Substitutions in a minibinder against a glyoxalase-like protein

The target is a glyoxalase-like domain-containing protein from Bacillaceae.

Target sequence: MLAIDHIIIAAKDPAQAAHKFGQKHNLTTIEGGKHSNWGTYNYLSYFSNDCYIEWLGIFDENLARKSDNPLVQQLVSALSNNIEGMIQFALRTNNMDEYVKHFDKISLDFTGPVPGYRQKPDGSDLHWRMLFPERKLPFLIEWGNGKNVPQDESLINEKQLKSITYEKAGKEYFNKAFQLDSAGVSILLENGKIKFSADQELDFIFE

Starting binder sequence: MSRREKLRELLEFILKQLEFIAPIIQQLLEMYENGDDNEGEMRHLFEMIEYQENEIERKVRKFLRQ

This is the structural model for those sequences.
């Protein structure tokens, strides 16, 4: 079953953006790490339902601009136009190769699986794969160790991510791509829901 | 899109993937020369090469099937 893994906030200064958000909403935020091969870095805030917020920024513009990673390309486009805020989200799966086969079967263009890596501040490694169907859909993520959740429980906020708002016009395509069956204006995933709305802007709700 | 236009797009795509691979190999060589044996990063860099190769293979196979 698919789960919400995280949301991505484009930020010129991830540390400052995460700090301001955390102060406003009483959330613990932490430094994540650098993505050396993409020139990006992040700060994070973990919810109690196995998902998190990522504030993503650039430390090496030349490397980021040259990247073939669709998320990095989306980040570069947003920041070069002075746009900050939610630009993307990720759905977690343990069956990514099955989605690759499905996308081929339905002739849905995609990029990946793209390997990901960073070193955590404690020196441990974090590995994942990302699969990007057409840019308007969220990407799929598969972690090397199941999911990205800190072992230190003091880093996990009591609040939960409840929903992500996604454009209603893309609902049929979303359901076809992710092999979901939704009868209403929302769909329930393992740990939260996707709400389909006439608003074209991505958004999220937590409590 | 005509087959000729699809061929041009495919060839430009392949060139782009090779441009991504070259600096990855240069980074692996630099790590070797400096005695840097960060196994996690080295594994990742090889996985990136494999990813670029798979993207080329997938698109070439698609073009040949048409």
């Amino acid at each position: 079953m698919l789960a919400i893994d995280h949301i991505i906030i484009a930020a010129k200064d991830p540390a400052q953006a995460a700090h301001k958000f955390g102060q406003k909403h009483n959330l613990t935020t932490i430094e994540g790490g650098k993505h050396s091969n993409w020139g990006t870095y992040n700060y994070l805030s973990y919810f109690s339902n196995d998902c998190y917020i990522e504030w993503l920024g650039i430390f090496d513009e030349n490397l980021a601009r040259k990247s073939d990673n669709p998320l990095v390309q989306q980040l570069v486009s947003a920041l070069s136009n002075n746009i900050e805020g939610m630009i993307q989200f990720a759905l977690r799966t343990n069956n990514m190769d099955e989605y690759v086969k499905h996308f081929d079967k339905i002739s849905l263009d995609f990029t990946g699986p793209v390997p990901g890596y960073r070193q955590k501040p404690d020196g441990s490694d974090l590995h994942w794969r990302m699969l990007f169907p057409e840019r308007k859909l969220p990407f799929l993520i598969e972690w090397g160790n199941g999911k990205n959740v800190p072992q230190d429980e003091s880093l996990i906020n009591e609040k939960q991510l409840k929903s992500i708002t996604y454009e209603k016009a893309g609902k049929e395509y979303f359901n076809k791509a992710f092999q979901l069956d939704s009868a209403g204006v929302s769909i329930l995933l393992e740990n939260g829901k996707i709400k389909f709305s006439a608003d074209q802007e991505l958004d999220f709700i937590f409590e | 899109m005509s087959r000729r236009e699809k061929l041009r797009e495919l060839l430009e795509f392949i060139l782009k993937q090779l441009e991504f691979i070259a600096p990855i190999i240069q980074q692996l060589l630099e790590m070797y020369e400096n005695g840097d044996d960060n196994e996690g990063e080295m594994r990742h860099l090889f996985e990136m090469i494999e990813y670029q190769e798979n993207e080329i293979e997938r698109k070439v196979r698609k073009f040949l099937r048409q």

All structures and binding effects described here are computed, not measured.

Trial 1. Does E57->A leave the binder's predicted affinity intact?

Result: Yes, predicted affinity is essentially intact. Position 57 lies in the binder's second helix and makes no lasting contact with the target as either glutamate or alanine, so the lost charge probably has little bearing on the interface. The starting sequence remains the working design.

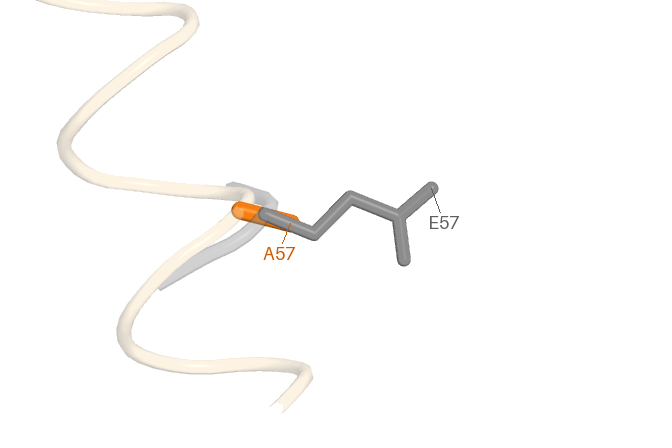
The binder's E57->A, with no target residue near enough to draw; close-ups show the old side chain in gray, the new one in orange and target residues in blue. These views use one predicted model apiece and draw its polar contacts as dashes; the discussion ignores those that don't recur across predictions.

Trial 2. Do E47->Q and Q52->S together make this a better binder?

Result: No, a far worse one by prediction. In the working design, these second-helix residues touch different parts of the target: E47 rests against P115, and Q52 hydrogen-bonds to D68. The variant cannot be placed on the target reliably, so its contacts are unknown. Serine may be too short to reach D68, but the loss cannot be assigned to either substitution alone. Neither is kept.

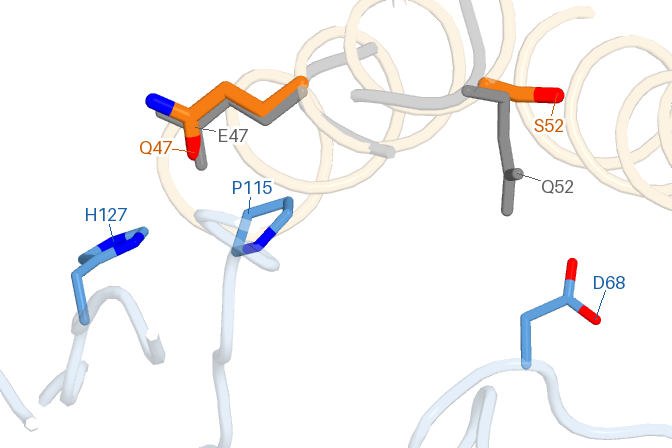
The binder's E47->Q and Q52->S, with target residues D68, P115 and H127.

Trial 3. What do H44->T and R58->M do to binding?

Result: They are predicted to impair it severely. In the binder's second helix, H44 hydrogen-bonds to the target's N37 and lies against N37, P115, G116 and Y117. Farther along, R58 touches the target's F110 and hydrogen-bonds to its backbone. Again the variant has no trustworthy bound arrangement. Threonine lacks histidine's broad ring and methionine cannot donate arginine's hydrogen bond, so either change could be responsible. Both are discarded.

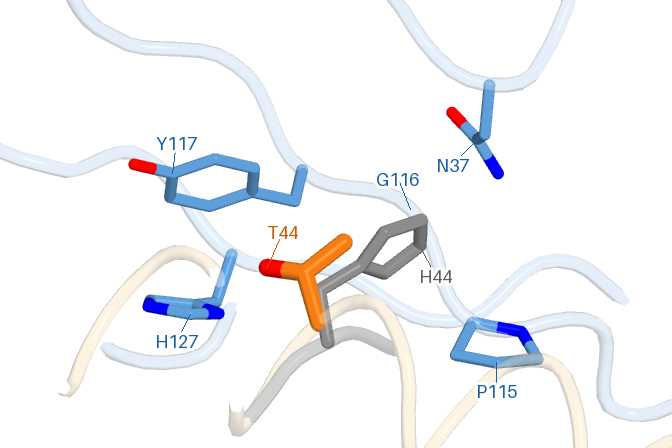
The binder's H44->T, with the variant laid onto the earlier design's pose, beside target residues N37, P115, G116, Y117 and H127.

Trial 4. Should we expect E41->I to boost binding?

Result: No, expect about the same binding. Near the start of the binder's second helix, glutamate and isoleucine both lean on the target's Y117. This suggests that the carbon portion of either side chain can supply the contact, with no evident advantage to a fully nonpolar one. The working design keeps E41.

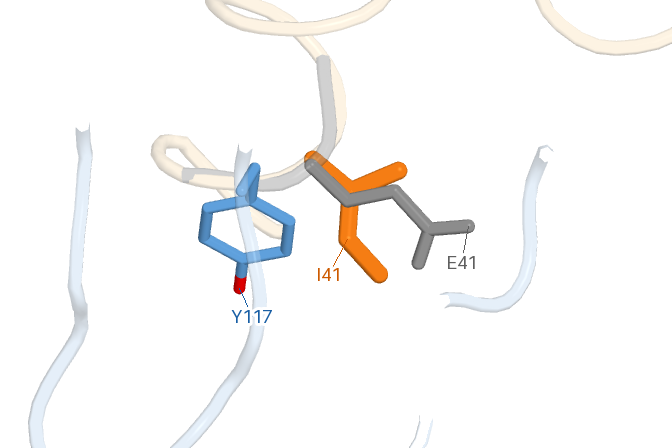
The binder's E41->I beside the target's Y117.

Trial 5. Is the binder improved by H44->Y with Y51->F?

Result: It appears so; predicted binding strengthens. Like histidine, the binder's Y44 hydrogen-bonds to the target's N37 and covers P115, G116 and Y117, though it no longer packs against N37. Two turns along the helix, F51 keeps tyrosine's contacts with the target's G112, V114 and P115, while exchanging P113 for T111.

Proline, valine and glycine offer a fairly open, nonpolar surface, which plausibly suits a larger ring at 44 and a less polar one at 51. Their separate contributions are unknown. Both substitutions enter the working design.

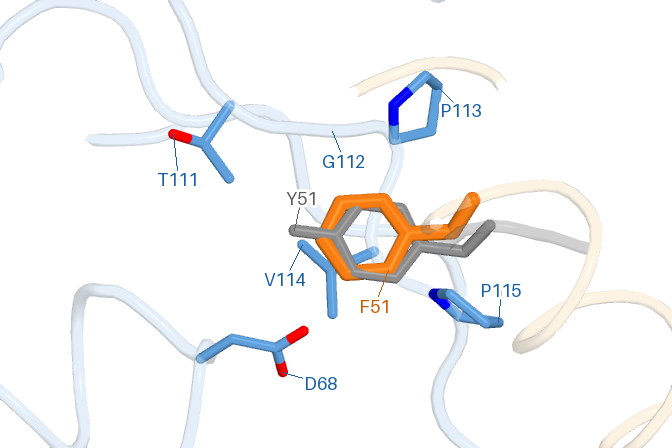
The binder's Y51->F, with target residues D68, T111, G112, P113, V114 and P115.

Trial 6. Does binding get worse or better with Q17->G and F20->R?

Result: Better, according to the prediction. Both positions are in the binder's first helix. Q17 only grazes the target's D68, and glycine makes no persistent contact. F20 rests against the target's K66 and D68, whereas R20 hydrogen-bonds to the K66 backbone and both touches D68 and forms a salt bridge with it.

A positive side chain is a natural partner for aspartate, making arginine the likelier source of the gain, although the pair does not prove this. Both substitutions are carried forward.

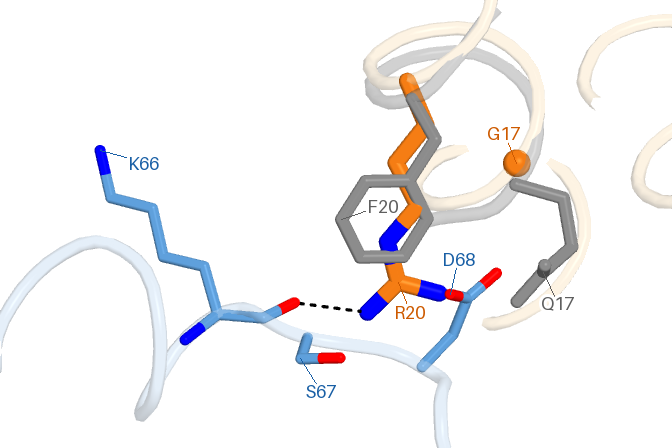
The binder's F20->R and Q17->G, with target residues K66, S67 and D68.

Trial 7. Do G40->Y and E47->D leave the predicted affinity intact?

Result: No, predicted affinity drops. G40, at the start of the binder's second helix, just brushes the target's Y117, D125 and H127. Tyrosine here presses against D125, while D47 retains glutamate's contact with the target's P115. Elsewhere, the binder's R43 loses contact with the target's H127, and R58 loses its hydrogen bond to the F110 backbone.

A large ring in a tight space may displace the helix, though aspartate, which generally favors helices less than glutamate does, could also contribute. The working design is unchanged.

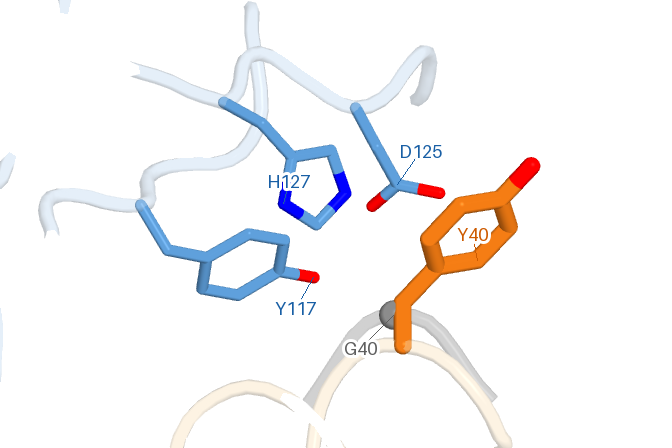
The binder's G40->Y, with target residues Y117, D125 and H127.

Trial 8. Does Q52->Y make this a better binder?

Result: Yes, it is predicted to. In the binder's second helix, tyrosine preserves glutamine's hydrogen bond to the target's D68 and also packs against that residue. The binder's K16, in the first helix, gains a salt bridge to D68 as well. In exchange, R20 and F51 stop packing against D68, and Y44 loses its hydrogen bond to the target's N37.

Because this substitution is made alone, the gain belongs to it. The likely reason is that tyrosine offers both a hydrogen-bond donor and a broad contact surface. Y52 joins the working design.

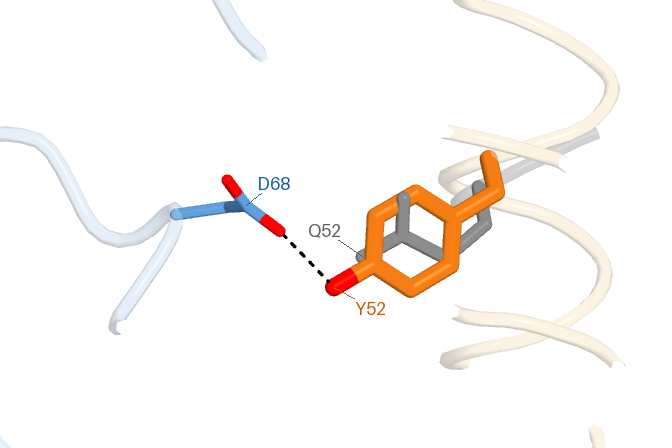
The binder's Q52->Y beside the target's D68.

Trial 9. What does Y44->F do to binding?

Result: It leaves predicted binding about the same. Either ring at binder position 44 sits against the target's N37, P115, G116 and Y117. The aromatic surface therefore seems to matter more than the hydroxyl. The working design retains Y44.

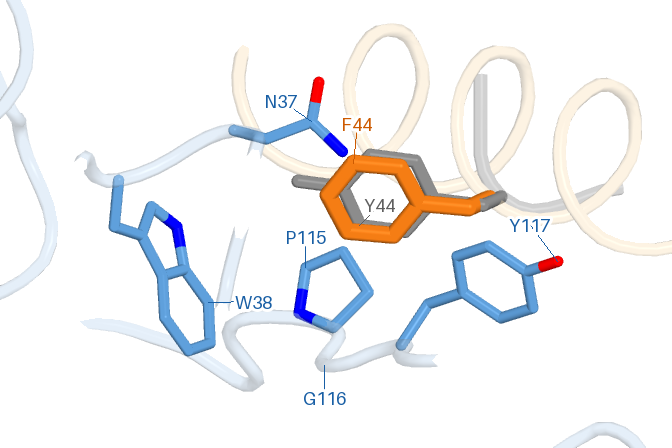
The binder's Y44->F, with target residues N37, W38, P115, G116 and Y117.

Trial 10. Should we expect E12->D together with Y44->F to boost binding?

Result: No, expect no real change. Position 12, in the binder's first helix, stays out of regular contact with the target with either acidic side chain. F44 again reproduces tyrosine's packing on the target's N37 and P115 through Y117. With Y44->F already neutral alone, E12->D appears neutral too. Neither is adopted.

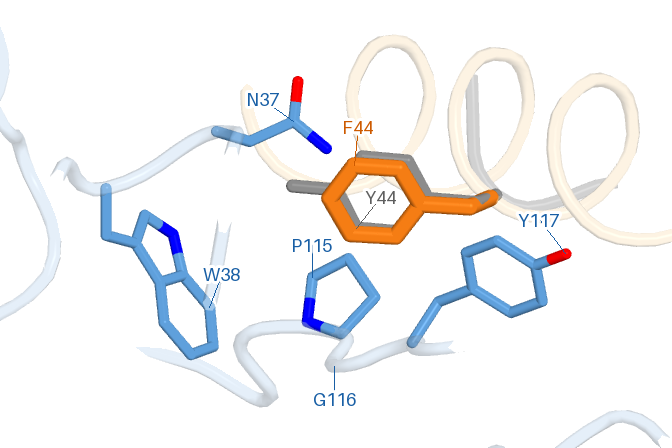
The binder's Y44->F, here made alongside E12->D, with target residues N37, W38, P115, G116 and Y117.

Trial 11. Is the binder improved by R20->Y with E41->N?

Result: It appears not; predicted binding worsens sharply. The binder's Y20 touches the target's D68 but gives up arginine's salt bridge to it and the hydrogen bond to the K66 backbone. N41 keeps the contact with the target's Y117 and adds a hydrogen bond to N37. The binder's F51 also picks up the target's P113, while E55 loses T111.

Losing the charge pair is the more plausible cause, in keeping with trial 6, where arginine replaces another aromatic residue. A cost from N41 cannot be excluded. The working design keeps R20 and E41.

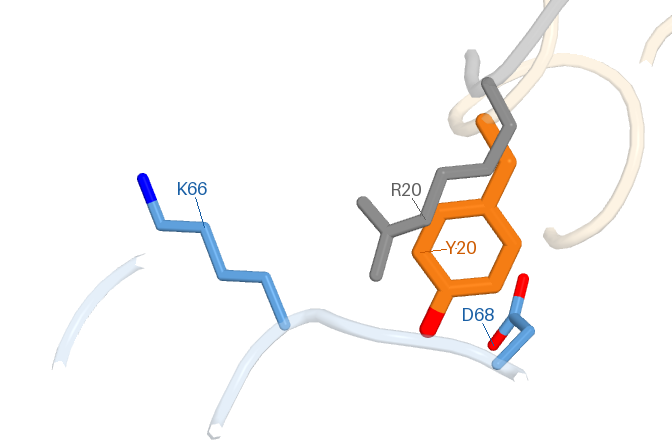
The binder's R20->Y, with target residues K66 and D68.

Trial 12. Does binding get worse or better with E47->S and F51->A?

Result: Much worse, by prediction. The binder's S47 still touches the target's P115. A51 also reaches P115 but lacks phenylalanine's contacts with T111, G112 and V114. Nearby, the binder's Y52 no longer packs against the target's D68, and E55 loses T111.

Removing the ring probably leaves a gap in the middle of the interface and loosens its neighbors, although serine may share the blame. Both substitutions are dropped.

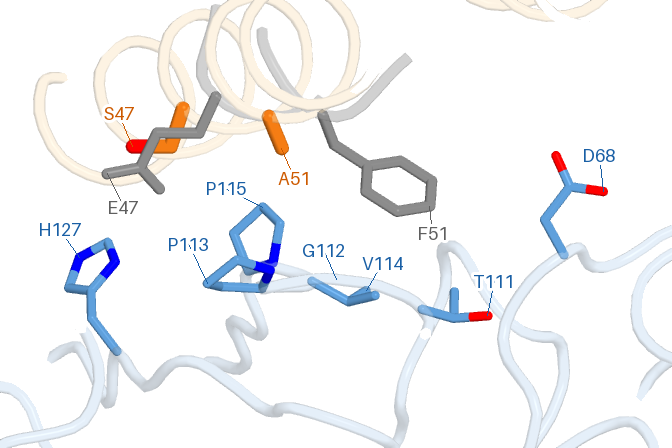
The binder's F51->A and E47->S, with target residues D68, T111 through P115, and H127.

Trial 13. Do P23->E and E47->A leave the predicted affinity intact?

Result: Predicted affinity actually increases. Position 23, in the binder's first helix, has no stable target contact before or after, and A47 maintains the contact with the target's P115. New hydrogen bonds appear elsewhere: from the binder's loop residue N38 to the target's Y117, from its E41 to the target's N37, and from its Y44 to the target's W38.

Replacing proline may steady the first helix, and a small, helix-friendly alanine may let the second settle against P115. The contacts do not reveal which matters more. Both substitutions enter the working design.

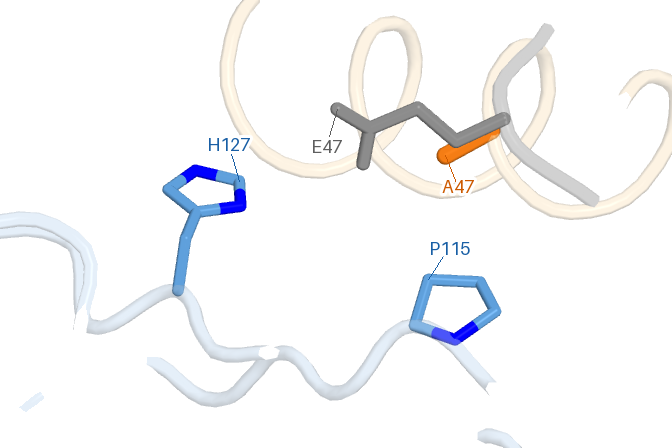
The binder's E47->A, with target residues P115 and H127.

Trial 14. Do L15->E and Y44->F make this a better binder?

Result: No, it is predicted to be little different. Neither leucine nor glutamate at position 15, in the binder's first helix, engages the target consistently. F44 keeps the packing against the target's N37, P115, G116 and Y117 but cannot hydrogen-bond to W38. That bond appears dispensable, again pointing to the ring as the useful part. The working design stays as it is.

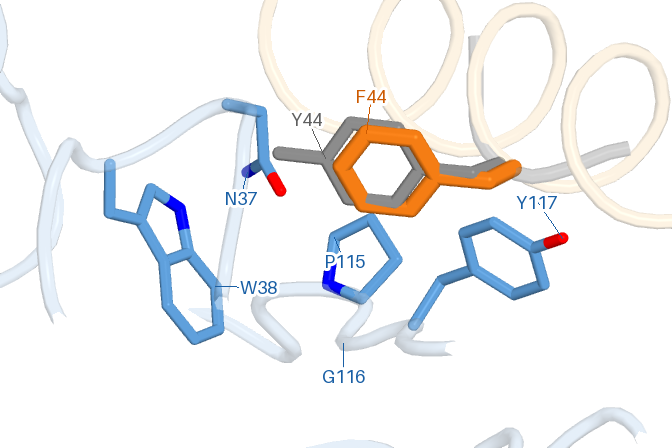
The binder's Y44->F, here made alongside L15->E, with target residues N37, W38, P115, G116 and Y117.

Trial 15. What do G40->I and A47->F do to binding?

Result: They greatly impair predicted binding. Where the binder's G40 only skims the target, isoleucine presses on Y117 and D125. F47 touches the target's P115, as alanine does. However, the hydrogen bonds from the binder's N38 to Y117 and from its E41 to N37 disappear, along with R43's contact with the target's H127.

The added bulk probably pushes this end of the helix away. Trial 7 also pairs a larger residue at 40 with loss of the H127 contact, but position 47 changes in both trials, so neither isolates the cause. These substitutions are not kept.

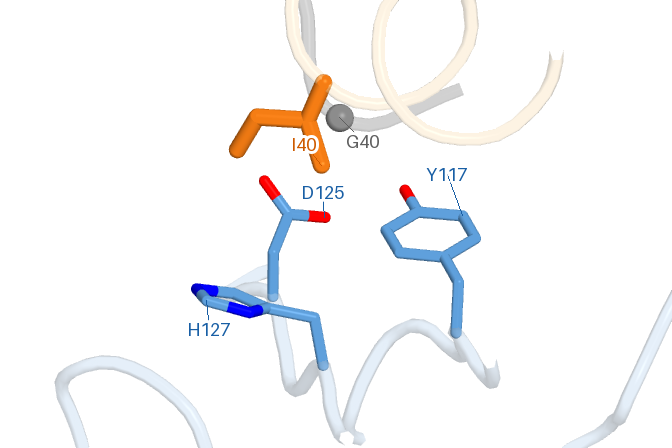
The binder's G40->I, with target residues Y117, D125 and H127.

The best design overall is the one reached in trial 13, carrying Q17->G, F20->R, P23->E, H44->Y, E47->A, Y51->F and Q52->Y. It is predicted to bind far better than the starting design, and its interface is modelled with confidence.

Final binder sequence: MSRREKLRELLEFILKGLERIAEIIQQLLEMYENGDDNEGEMRYLFAMIEFYENEIERKVRKFLRQ

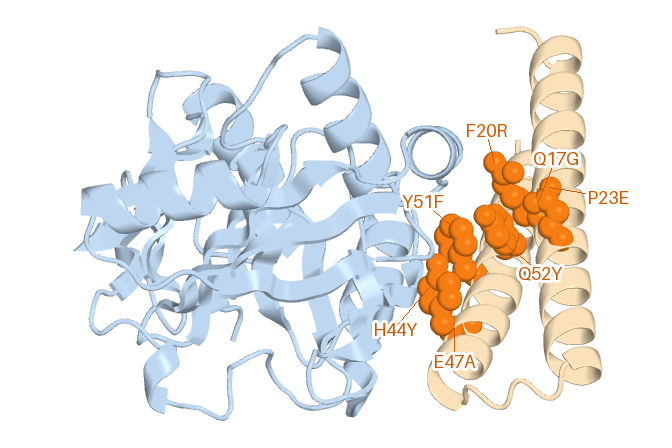
The whole final complex, with the target in pale blue, the binder in pale orange and side chains that differ from the start as orange spheres.

For this target, the predictions favor a helix laid along T111 through Y117, with aromatic side chains at binder positions 44 and 51. Tyrosine and phenylalanine serve about equally at 44, and phenylalanine is the retained choice at 51. Between them, A47 and M48 rest on the target's P115. At the target's D68, the predictions favor positive charges and hydrogen-bond donors: the binder's K16 and R20 form salt bridges, R20 also engages the K66 backbone, and Y52 adds a hydrogen bond and ring contact.

Around this core, the binder's N38, E41 and R43 meet the target's N37, Y117 and H127, while E55, R58 and K62 meet D109 through G112, with K62 pairing with D109. Binder positions 12, 15 and 57 appear tolerant of the changes tried. The predictions argue against bulk at 40 or 47, small side chains at 44, 51 or 52, and loss of arginine at 20 or 58, although each of these cautions rests on paired substitutions.